The target is the L1 transposable element RRM domain-containing protein from Cypriniformes.

Target sequence: MYSSTNMSKMEKRKERSDNVIDSSMDVHDYAASASNECDYSTTPLPDTPSKPPAQKKGKILNSDELADSAIISTLSALINNRSDALEGMISANAIKIEELKQTIDFVCAEVKDLQKNVKDVNVRLKAQERLGGANETRISDLERYSRRWNLRLFGVPETYKENIRSEVIRVCGETYPEARSKYPDAVDSVHRLGKGGDNTRPRAIIMQFTSRVVRDALWKAAKKSQFLKNNNLRFAEDLTSSDRERRRILWPKVKEARAAGKSAYYIGARAFIDGIEISP

Starting minibinder: MELTDQQIDMFIEMGIDYYQKDSISQFTDEQIEQMADQIGVDFWPDEPDEGARAVAAAFRRARAAS

Structure prediction before any mutation:
């Protein structure tokens, strides 16, 4: 990369003084003739004497000498006027180039500042994404914890003006008779889930227990209950939307494992294949 | 395997509640397969694949009829 020398020389020569053009059309070859615009101008005129020469009386310039002197004077004026105009244009361009350089320097500084700000914003964005992820996990954990007192019940027919609480207490007592006397107090709140007015199928019932011990015993008993099977009823855990989404993400692996004859099941948001927890 | 109408209604109710839908017509094929597999494992642990196929078929018939 040995072209850089040419660039250095070019910049140094741009700082040359402007007074060279005035009196020296016989300029040494400073490469001032690098300006090709002077090609059609004739050479400079000779210096004019400060006083007339001592003529031997009566030396009268003939019409040819006067005409030659006038031509030289006219051409000299034309050359000087064009040279001055070119100097003015070069000077004006030099000023514009300097203003452009200053503007470019300012813009480059602003670009560097913007690049720094973008980098900082990206760092802060990444930190906020991490915090958002951690907060979502905490919210899901709290939501899951609060739902540990709940069960869902499916298959209970809807009737006009039904007493859902009485029916739920009856179903709980038939599912696990050992705790039958506890359910009137242990079942805190009960209601149908979903939008009302759709009577095509019975909506799920959600119940909240006052005691997790009572809820857990019922849940365990429900898995083996012949009463539930005979009456087409089903208890289920109150899964969070996060738990359901996690199961959806894990489903392809669970499906493949079951097709291969392996034991695959869910516990909450987690899936297990042959007793080993899997990840997406 | 033959499913009773009551079983089919309960399984559709479970799916509607699980996916927070208004009707079975809104189930995607993936949702049908996933829900049917979970029901198969839960209700027929000895023959979960046969149960899952029966439930999935019932879901597809119900979706097509709605």
């Amino acid at each position: 990369m040995y072209s850089s020398t040419n660039m250095s020389k070019m910049e140094k020569r741009k700082e040359r003084s402007d007074n060279v053009i005035d009196s020296s059309m016989d300029v040494h070859d400073y490469a001032a003739s690098a300006s090709n615009e002077c090609d059609y101008s004739t050479t400079p005129l000779p210096d004019t004497p400060s006083k007339p020469p001592a003529q031997k009386k009566g030396k009268i310039l003939n019409s040819d000498e006067l005409a030659d002197s006038a031509i030289i004077s006219t051409l000299s004026a034309l050359i000087n006027n064009r040279s001055d105009a070119l100097e003015g244009m070069i000077s004006a361009n030099a000023i514009k180039i300097e203003e452009l350089k200053q503007t470019i320097d300012f813009v480059c500084a602003e670009v560097k500042d913007l690049q720094k700000n973008v980098k900082d914003v990206n760092v802060r964005l990444k930190a906020q994404e991490r915090l958002g992820g951690a907060n979502e996990t905490r919210i899901s954990d709290l939501e899951r914890y609060s739902r540990r007192w709940n069960l869902r019940l499916f298959g209970v027919p809807e009737t006009y003006k039904e007493n859902i609480r009485s029916e739920v207490i009856r179903v709980c007592g038939e599912t696990y008779p050992e705790a039958r006397s506890k359910y009137p107090d242990a079942v805190d709140s009960v209601h149908r889930l979903g939008k009302g007015g759709d009577n095509t199928r019975p909506r799920a019932i959600i119940m909240q227990f006052t005691s997790r011990v009572v809820r857990d015993a019922l849940w365990k008993a429900a898995k083996k209950s012949q009463f539930l099977k005979n009456n087409n009823l089903r208890f289920a855990e109150d899964l969070t939307s996060s738990d359901r989404e996690r199961r959806r993400i894990l489903w392809p692996k669970v499906k493949e494992a079951r097709a291969a004859g392996k034991s695959a099941y869910y516990i909450g948001a987690r899936a297990f294949i042959d007793g080993i927890e899997i990840s997406p | 395997m033959e499913l009773t109408d009551q079983q089919i209604d309960m399984f559709i109710e479970m799916g509607i509640d699980y996916y927070q839908k208004d009707s079975i017509s809104q189930f995607t094929d993936e949702q049908i397969e996933q829900m049917a597999d979970q029901i198969g494992v839960d209700f027929w642990p000895d023959e979960p694949d046969e149960g899952a196929r029966a439930v999935a078929a019932a879901f597809r018939r119900a979706r097509a009829a709605s």

All structures and binding effects described here are computed, and none has been measured.

## Variant 1: positions 7 and 18

Changing the binder's glutamine 7 to glutamate and tyrosine 18 to phenylalanine is predicted to diminish binding greatly. The starting design remains the reference, the best design so far, from which each variant is made.

In helix 1, Gln7 only grazes target Asn232, while Tyr18 lies against target Arg244 and makes a backbone hydrogen bond to it. Phenylalanine keeps both ring and backbone, so these contacts do not explain why the variant has no reliable placement.

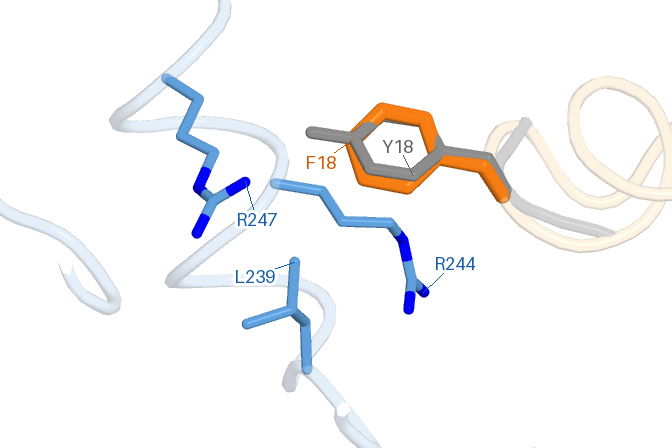
Tyrosine 18 (old, gray) to phenylalanine (new, orange), overlaid on the reference pose, with target Leu239, Arg244 and Arg247 in blue. Throughout, dashed lines are the polar contacts of just the one model drawn; the text counts only contacts that most of the models share.

## Variant 2: positions 37 and 38

Aspartate 37 to alanine with glutamine 38 to leucine gives a far poorer predicted binder. In the reference's helix 2, Asp37 rests on target Trp251 and forms a salt bridge with Arg258, while Gln38 touches target Tyr266 and hydrogen-bonds to Arg247. The variant cannot be placed with confidence, plausibly because nonpolar side chains offer these arginines no polar partner.

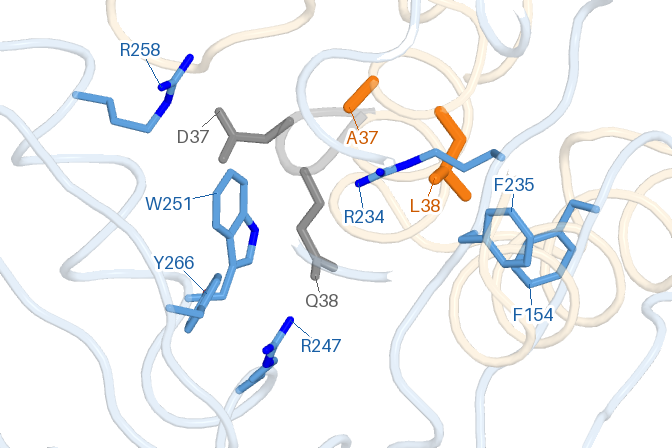
Aspartate 37 to alanine and glutamine 38 to leucine, overlaid on the reference pose near target Arg247, Trp251 and Arg258.

## Variant 3: positions 10 and 18

The calculation disfavors methionine 10 to threonine combined with tyrosine 18 to glutamate. Met10 reaches from helix 1 to target Phe154, Gly155, Asn232, Leu233 and Arg234. The shorter threonine adds a hydrogen bond to Asn232 but loses Leu233 and Arg234. Binder Glu18 still touches target Arg244, though without an aromatic ring. Reduced packing at either position may explain the decline.

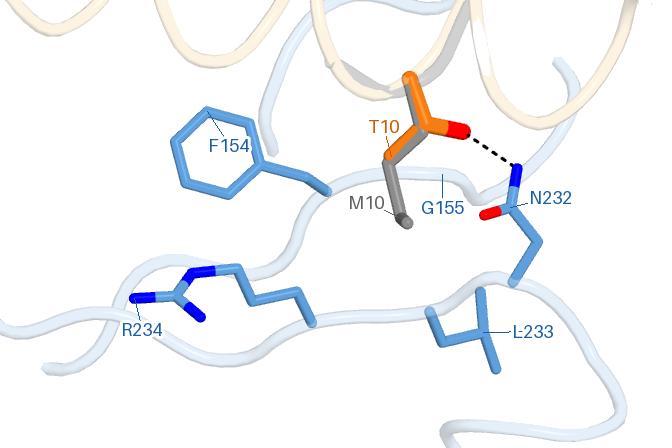
Methionine 10 to threonine among target Phe154, Gly155, Asn232, Leu233 and Arg234.

## Variant 4: positions 12 and 41

Isoleucine 12 to threonine and valine 41 to tyrosine are together strongly disfavored by the calculation. Ile12 in helix 1 leans on target Arg201, and Val41 in helix 2 on target Arg258. Arginine has a hydrocarbon stem that can suit such nonpolar neighbors. Added polarity at 12 or bulk at 41 could interfere, but no dependable complex emerges to show this.

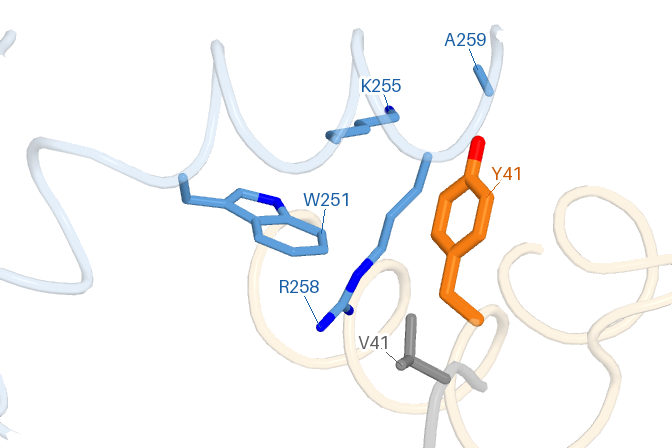
Valine 41 to tyrosine, with target Trp251, Lys255 and Arg258.

## Variant 5: positions 6, 13, 14 and 34

This variant changes glutamine 6 to histidine, glutamate 13 to histidine, methionine 14 to tyrosine and glutamine 34 to isoleucine, and is a much poorer predicted binder. In the reference, Gln6 hydrogen-bonds to target Asn232, and Glu13 to the backbone of target Ala204. Met14 meets target Phe154 and Arg234, and Gln34 meets target Trp251. The new arrangement is uncertain, and no single replacement can be blamed.

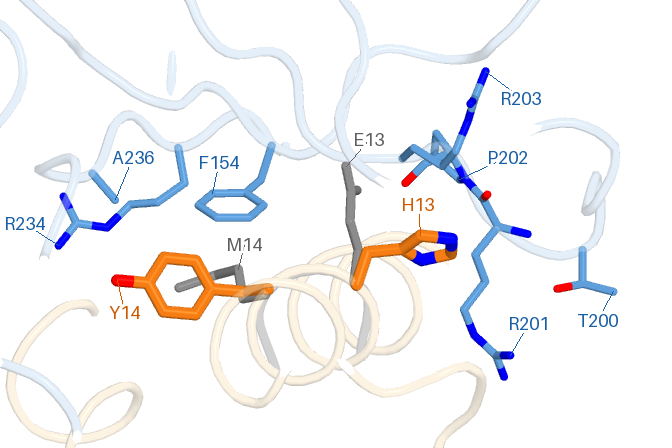
Glutamate 13 to histidine and methionine 14 to tyrosine, overlaid on the reference pose near target Phe154, Arg203 and Arg234.

## Variant 6: positions 2 and 20

Glutamate 2 to lysine with glutamine 20 to glutamate is predicted to boost binding greatly, and both enter the reference.

Loop residue Gln20 only brushes target Arg244, whereas the negatively charged Glu20 forms a salt bridge with it. Position 2 has no lasting target contact before or after. The new bridge is the likelier cause, although the replacements are not tested separately and binder Asp9 loses its own bridge to target Arg201.

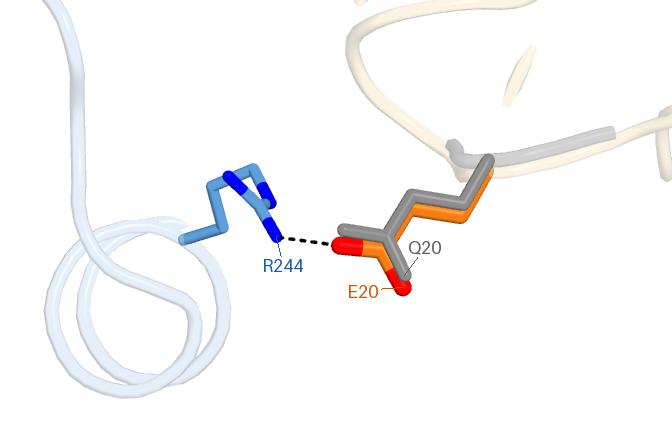
Glutamine 20 to glutamate beside target Arg244.

## Variant 7: positions 16, 41, 43 and 49

Isoleucine 16 to leucine, valine 41 to alanine, phenylalanine 43 to methionine and aspartate 49 to proline yield a better predicted binder. All four are carried forward.

Val41 has only a glancing contact with target Arg258 by this stage, while the smaller Ala41 settles against it. Met43 preserves the packing on target Arg234, and position 16 stays at the fringe of target Arg201. In helix 3, Pro49 gives up a faint contact with Arg258. A closer fit of helix 2 may contribute, but the credit belongs to the set.

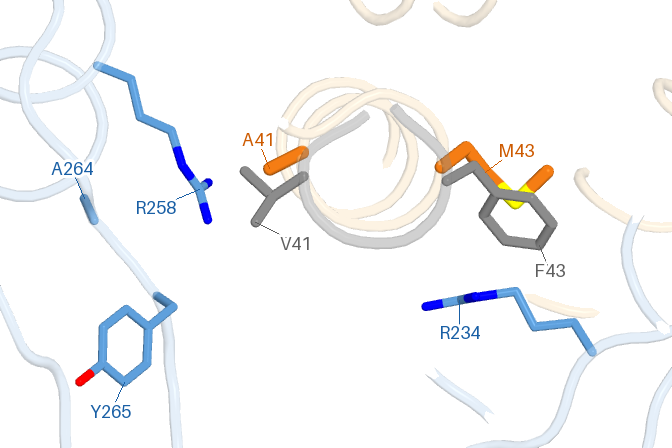
Phenylalanine 43 to methionine and valine 41 to alanine, with target Arg234 and Arg258.

## Variant 8: positions 30 and 33

Changing glutamate 30 to tyrosine and glutamate 33 to valine is predicted to diminish binding. In helix 2, Glu30 skims target Arg248 and Glu33 forms a salt bridge with target Lys255. Neither new residue holds a contact, and binder Asp37 also loses its bridge to target Arg258. This suggests that the acids help hold the helix against a basic surface.

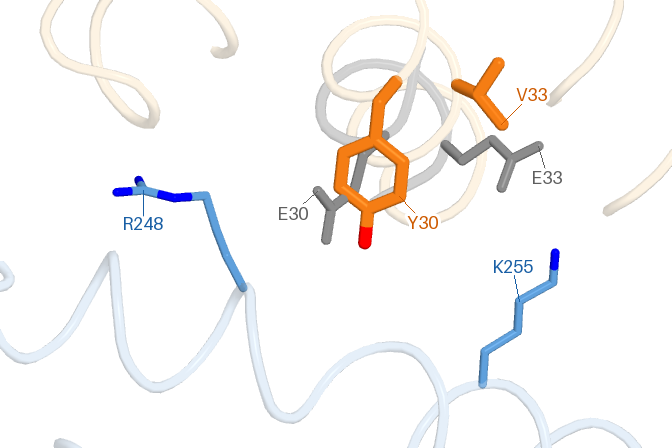
Glutamate 33 to valine and glutamate 30 to tyrosine, with target Arg248 and Lys255.

## Variant 9: positions 13 and 41

Glutamate 13 to arginine with alanine 41 to glutamate leaves predicted binding about the same, so the reference stands.

Arg13 keeps the contact with target Phe154 but loses Arg203 and the salt bridge that Glu13 now makes to Arg201. Glu41, like alanine, rests on target Arg258. There may be compensation elsewhere: binder Asp9 regains its bridge to target Arg201, and Gln38 its hydrogen bond to target Arg247.

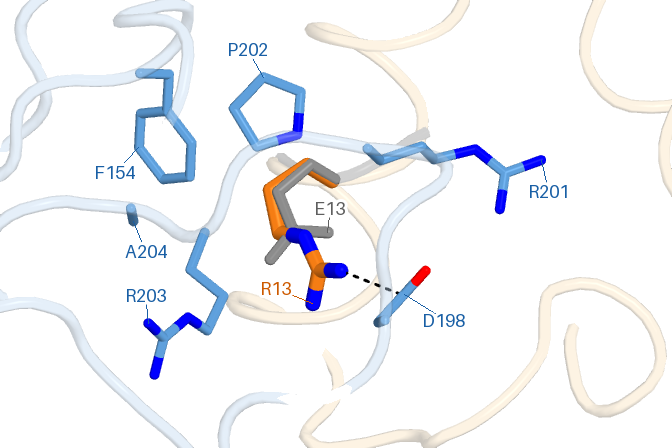
Glutamate 13 to arginine near target Phe154, Arg201 and Arg203.

## Variant 10: positions 7, 9, 13 and 18

Glutamine 7 to methionine, aspartate 9 to serine, glutamate 13 to glutamine and tyrosine 18 to lysine make a far poorer predicted binder. Gln7 is peripheral, but Asp9 and Glu13 both meet target Arg201, and Tyr18 covers target Leu239 and Arg244. Removing two acids and adding a base near these arginines probably spoils the charge match, though there is no trustworthy pose to inspect.

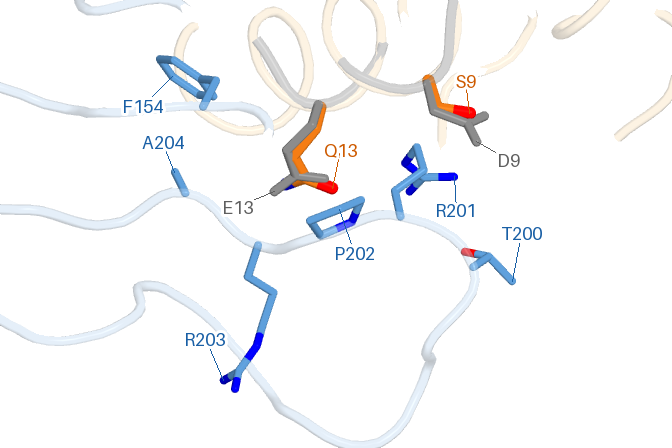
Glutamate 13 to glutamine and aspartate 9 to serine, overlaid on the reference pose near target Phe154, Arg201 and Arg203.

## Variant 11: positions 6 and 12

Glutamine 6 to isoleucine with isoleucine 12 to tyrosine is disfavored by the calculation. Ile6 still touches target Asn232 but cannot make glutamine's side-chain hydrogen bond. Tyr12 keeps the contact with target Arg201. The lost hydrogen bond is a reasonable explanation, although the larger ring may also carry a cost.

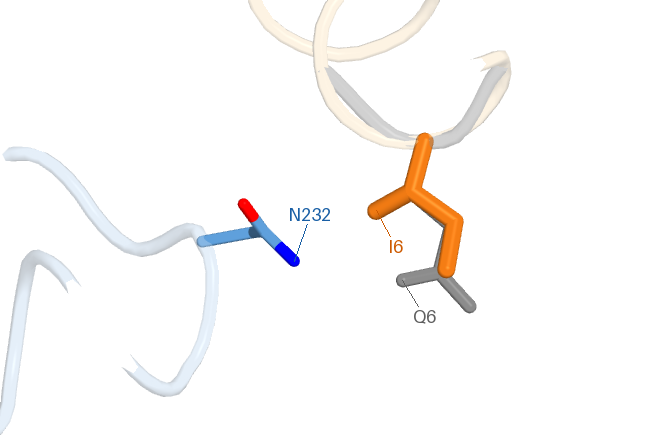
Glutamine 6 to isoleucine beside target Asn232.

## Variant 12: positions 13 and 41

Together, glutamate 13 to lysine and alanine 41 to asparagine are predicted to diminish binding sharply. Glu13 pairs with target Arg201 and Ala41 sits against target Arg258 in the reference, while the variant finds no convincing placement. Charge reversal alone is an inadequate explanation, because variant 9 tolerates arginine at 13. That variant also adds an acid at 41, which may offset the change in charge as asparagine cannot.

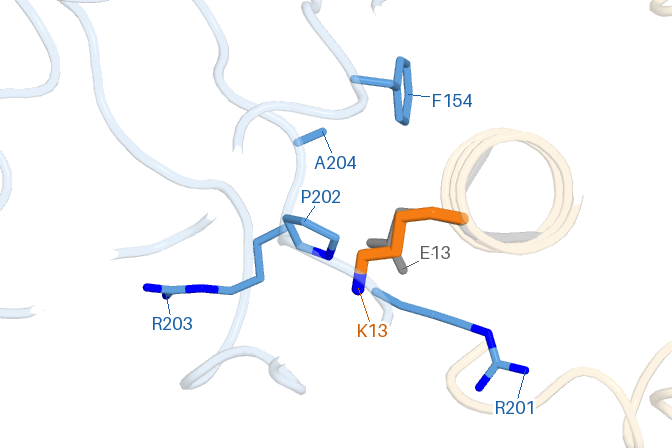
Glutamate 13 to lysine near target Phe154, Arg201 and Arg203.

## Variant 13: positions 30 and 33

With glutamate 30 to asparagine and glutamate 33 to leucine, the design is a much poorer predicted binder. Neither new side chain engages the target steadily. As in variant 8, the salt bridges from binder positions 33 and 37 to target Lys255 and Arg258 disappear. The repetition supports a role for acids here, but does not explain the larger penalty.

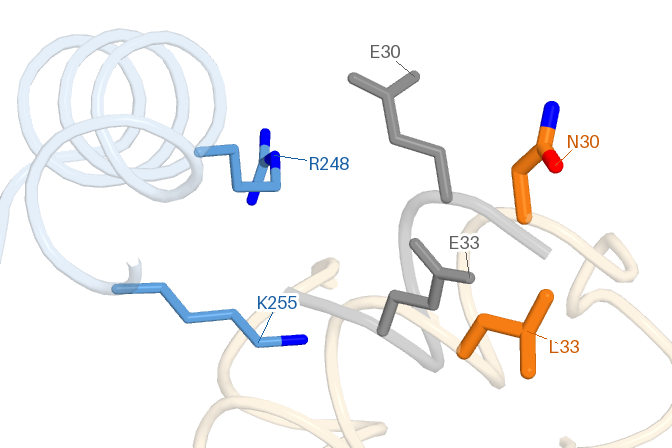
Glutamate 33 to leucine and glutamate 30 to asparagine, with target Arg248 and Lys255.

## Variant 14: positions 13 and 38

Glutamate 13 to phenylalanine plus glutamine 38 to threonine is heavily disfavored by the calculation. Phe13 contacts target Phe154, Arg201, Arg203 and Ala204 but forms no salt bridge, and position 38 remains marginal. The binder shifts, separating its Asp9 and Ile12 from target Arg201 and loosening Asp17 from target Arg152. New local packing seems to come at the expense of the wider fit.

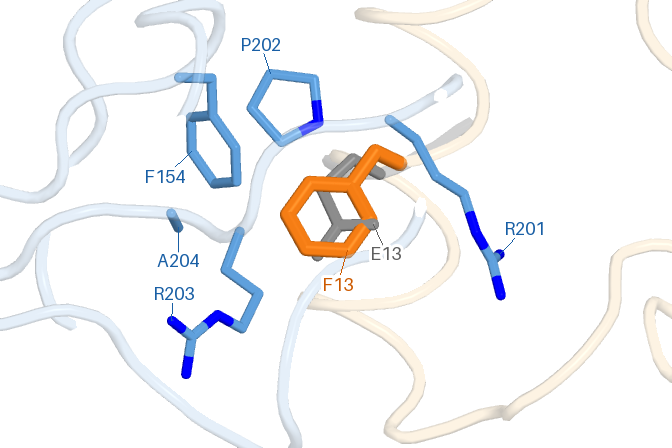
Glutamate 13 to phenylalanine among target Phe154, Arg201, Arg203 and Ala204.

## Variant 15: positions 38 and 59

Glutamine 38 to asparagine with phenylalanine 59 to valine is predicted to boost binding, and both are kept.

Gln38 lightly touches target Arg247, Arg258 and Tyr266, whereas the shorter Asn38 hydrogen-bonds to Arg258. Binder Asp37 loses its packing on that arginine but retains the salt bridge. Position 59, in helix 3, has no stable target contact either way. The new hydrogen bond may explain the gain, though an indirect effect of Val59 remains possible.

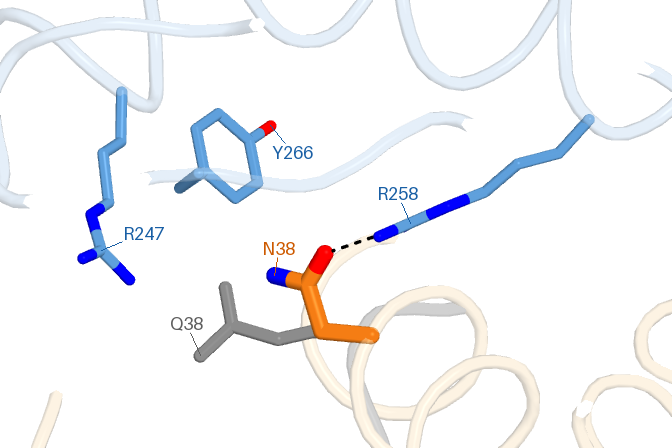
Glutamine 38 to asparagine, with target Arg247, Arg258 and Tyr266.

## What the target wants

Variant 15 is the best design overall and a far better predicted binder than the start. It combines the replacements of variants 6, 7 and 15, and its interface is modelled with confidence.

Final sequence: MKLTDQQIDMFIEMGLDYYEKDSISQFTDEQIEQMADNIGADMWPDEPPEGARAVAAAVRRARAAS

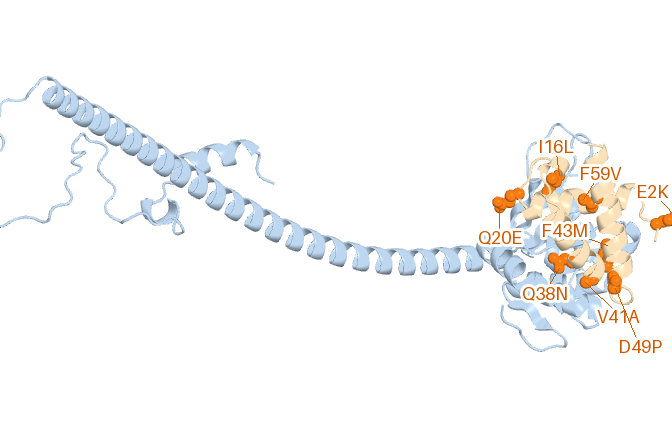
The final complex, with the target pale blue, the binder pale orange and side chains that differ from the start as orange spheres.

The predictions favor acidic side chains facing this arginine-rich surface. Binder Asp17, Glu20, Glu33, Asp37 and Asp42 pair with target Arg152, Arg244, Lys255, Arg258 and Arg234, respectively. Binder Glu13 pairs with target Arg201, although this bridge is dispensable in one combination.

For packing, the favored design keeps flexible, nonpolar Met10 and Met14 against target Phe154 and Arg234, with Met43 also on Arg234. It places Ile12 on target Arg201, aromatic Tyr18 on target Leu239 and Arg244, and Gln34 on target Trp251. Amides at binder positions 6 and 38 supply hydrogen bonds to target Asn232 and Arg258, and alanine suits position 41.

Because the replacements come in groups, each positional preference is an inference. Overall, the predictions argue against stripping acids from helix 2, shortening Met10, replacing Tyr18, or exchanging polar contacts at 6, 13, 33, 37 and 38 for hydrophobic side chains.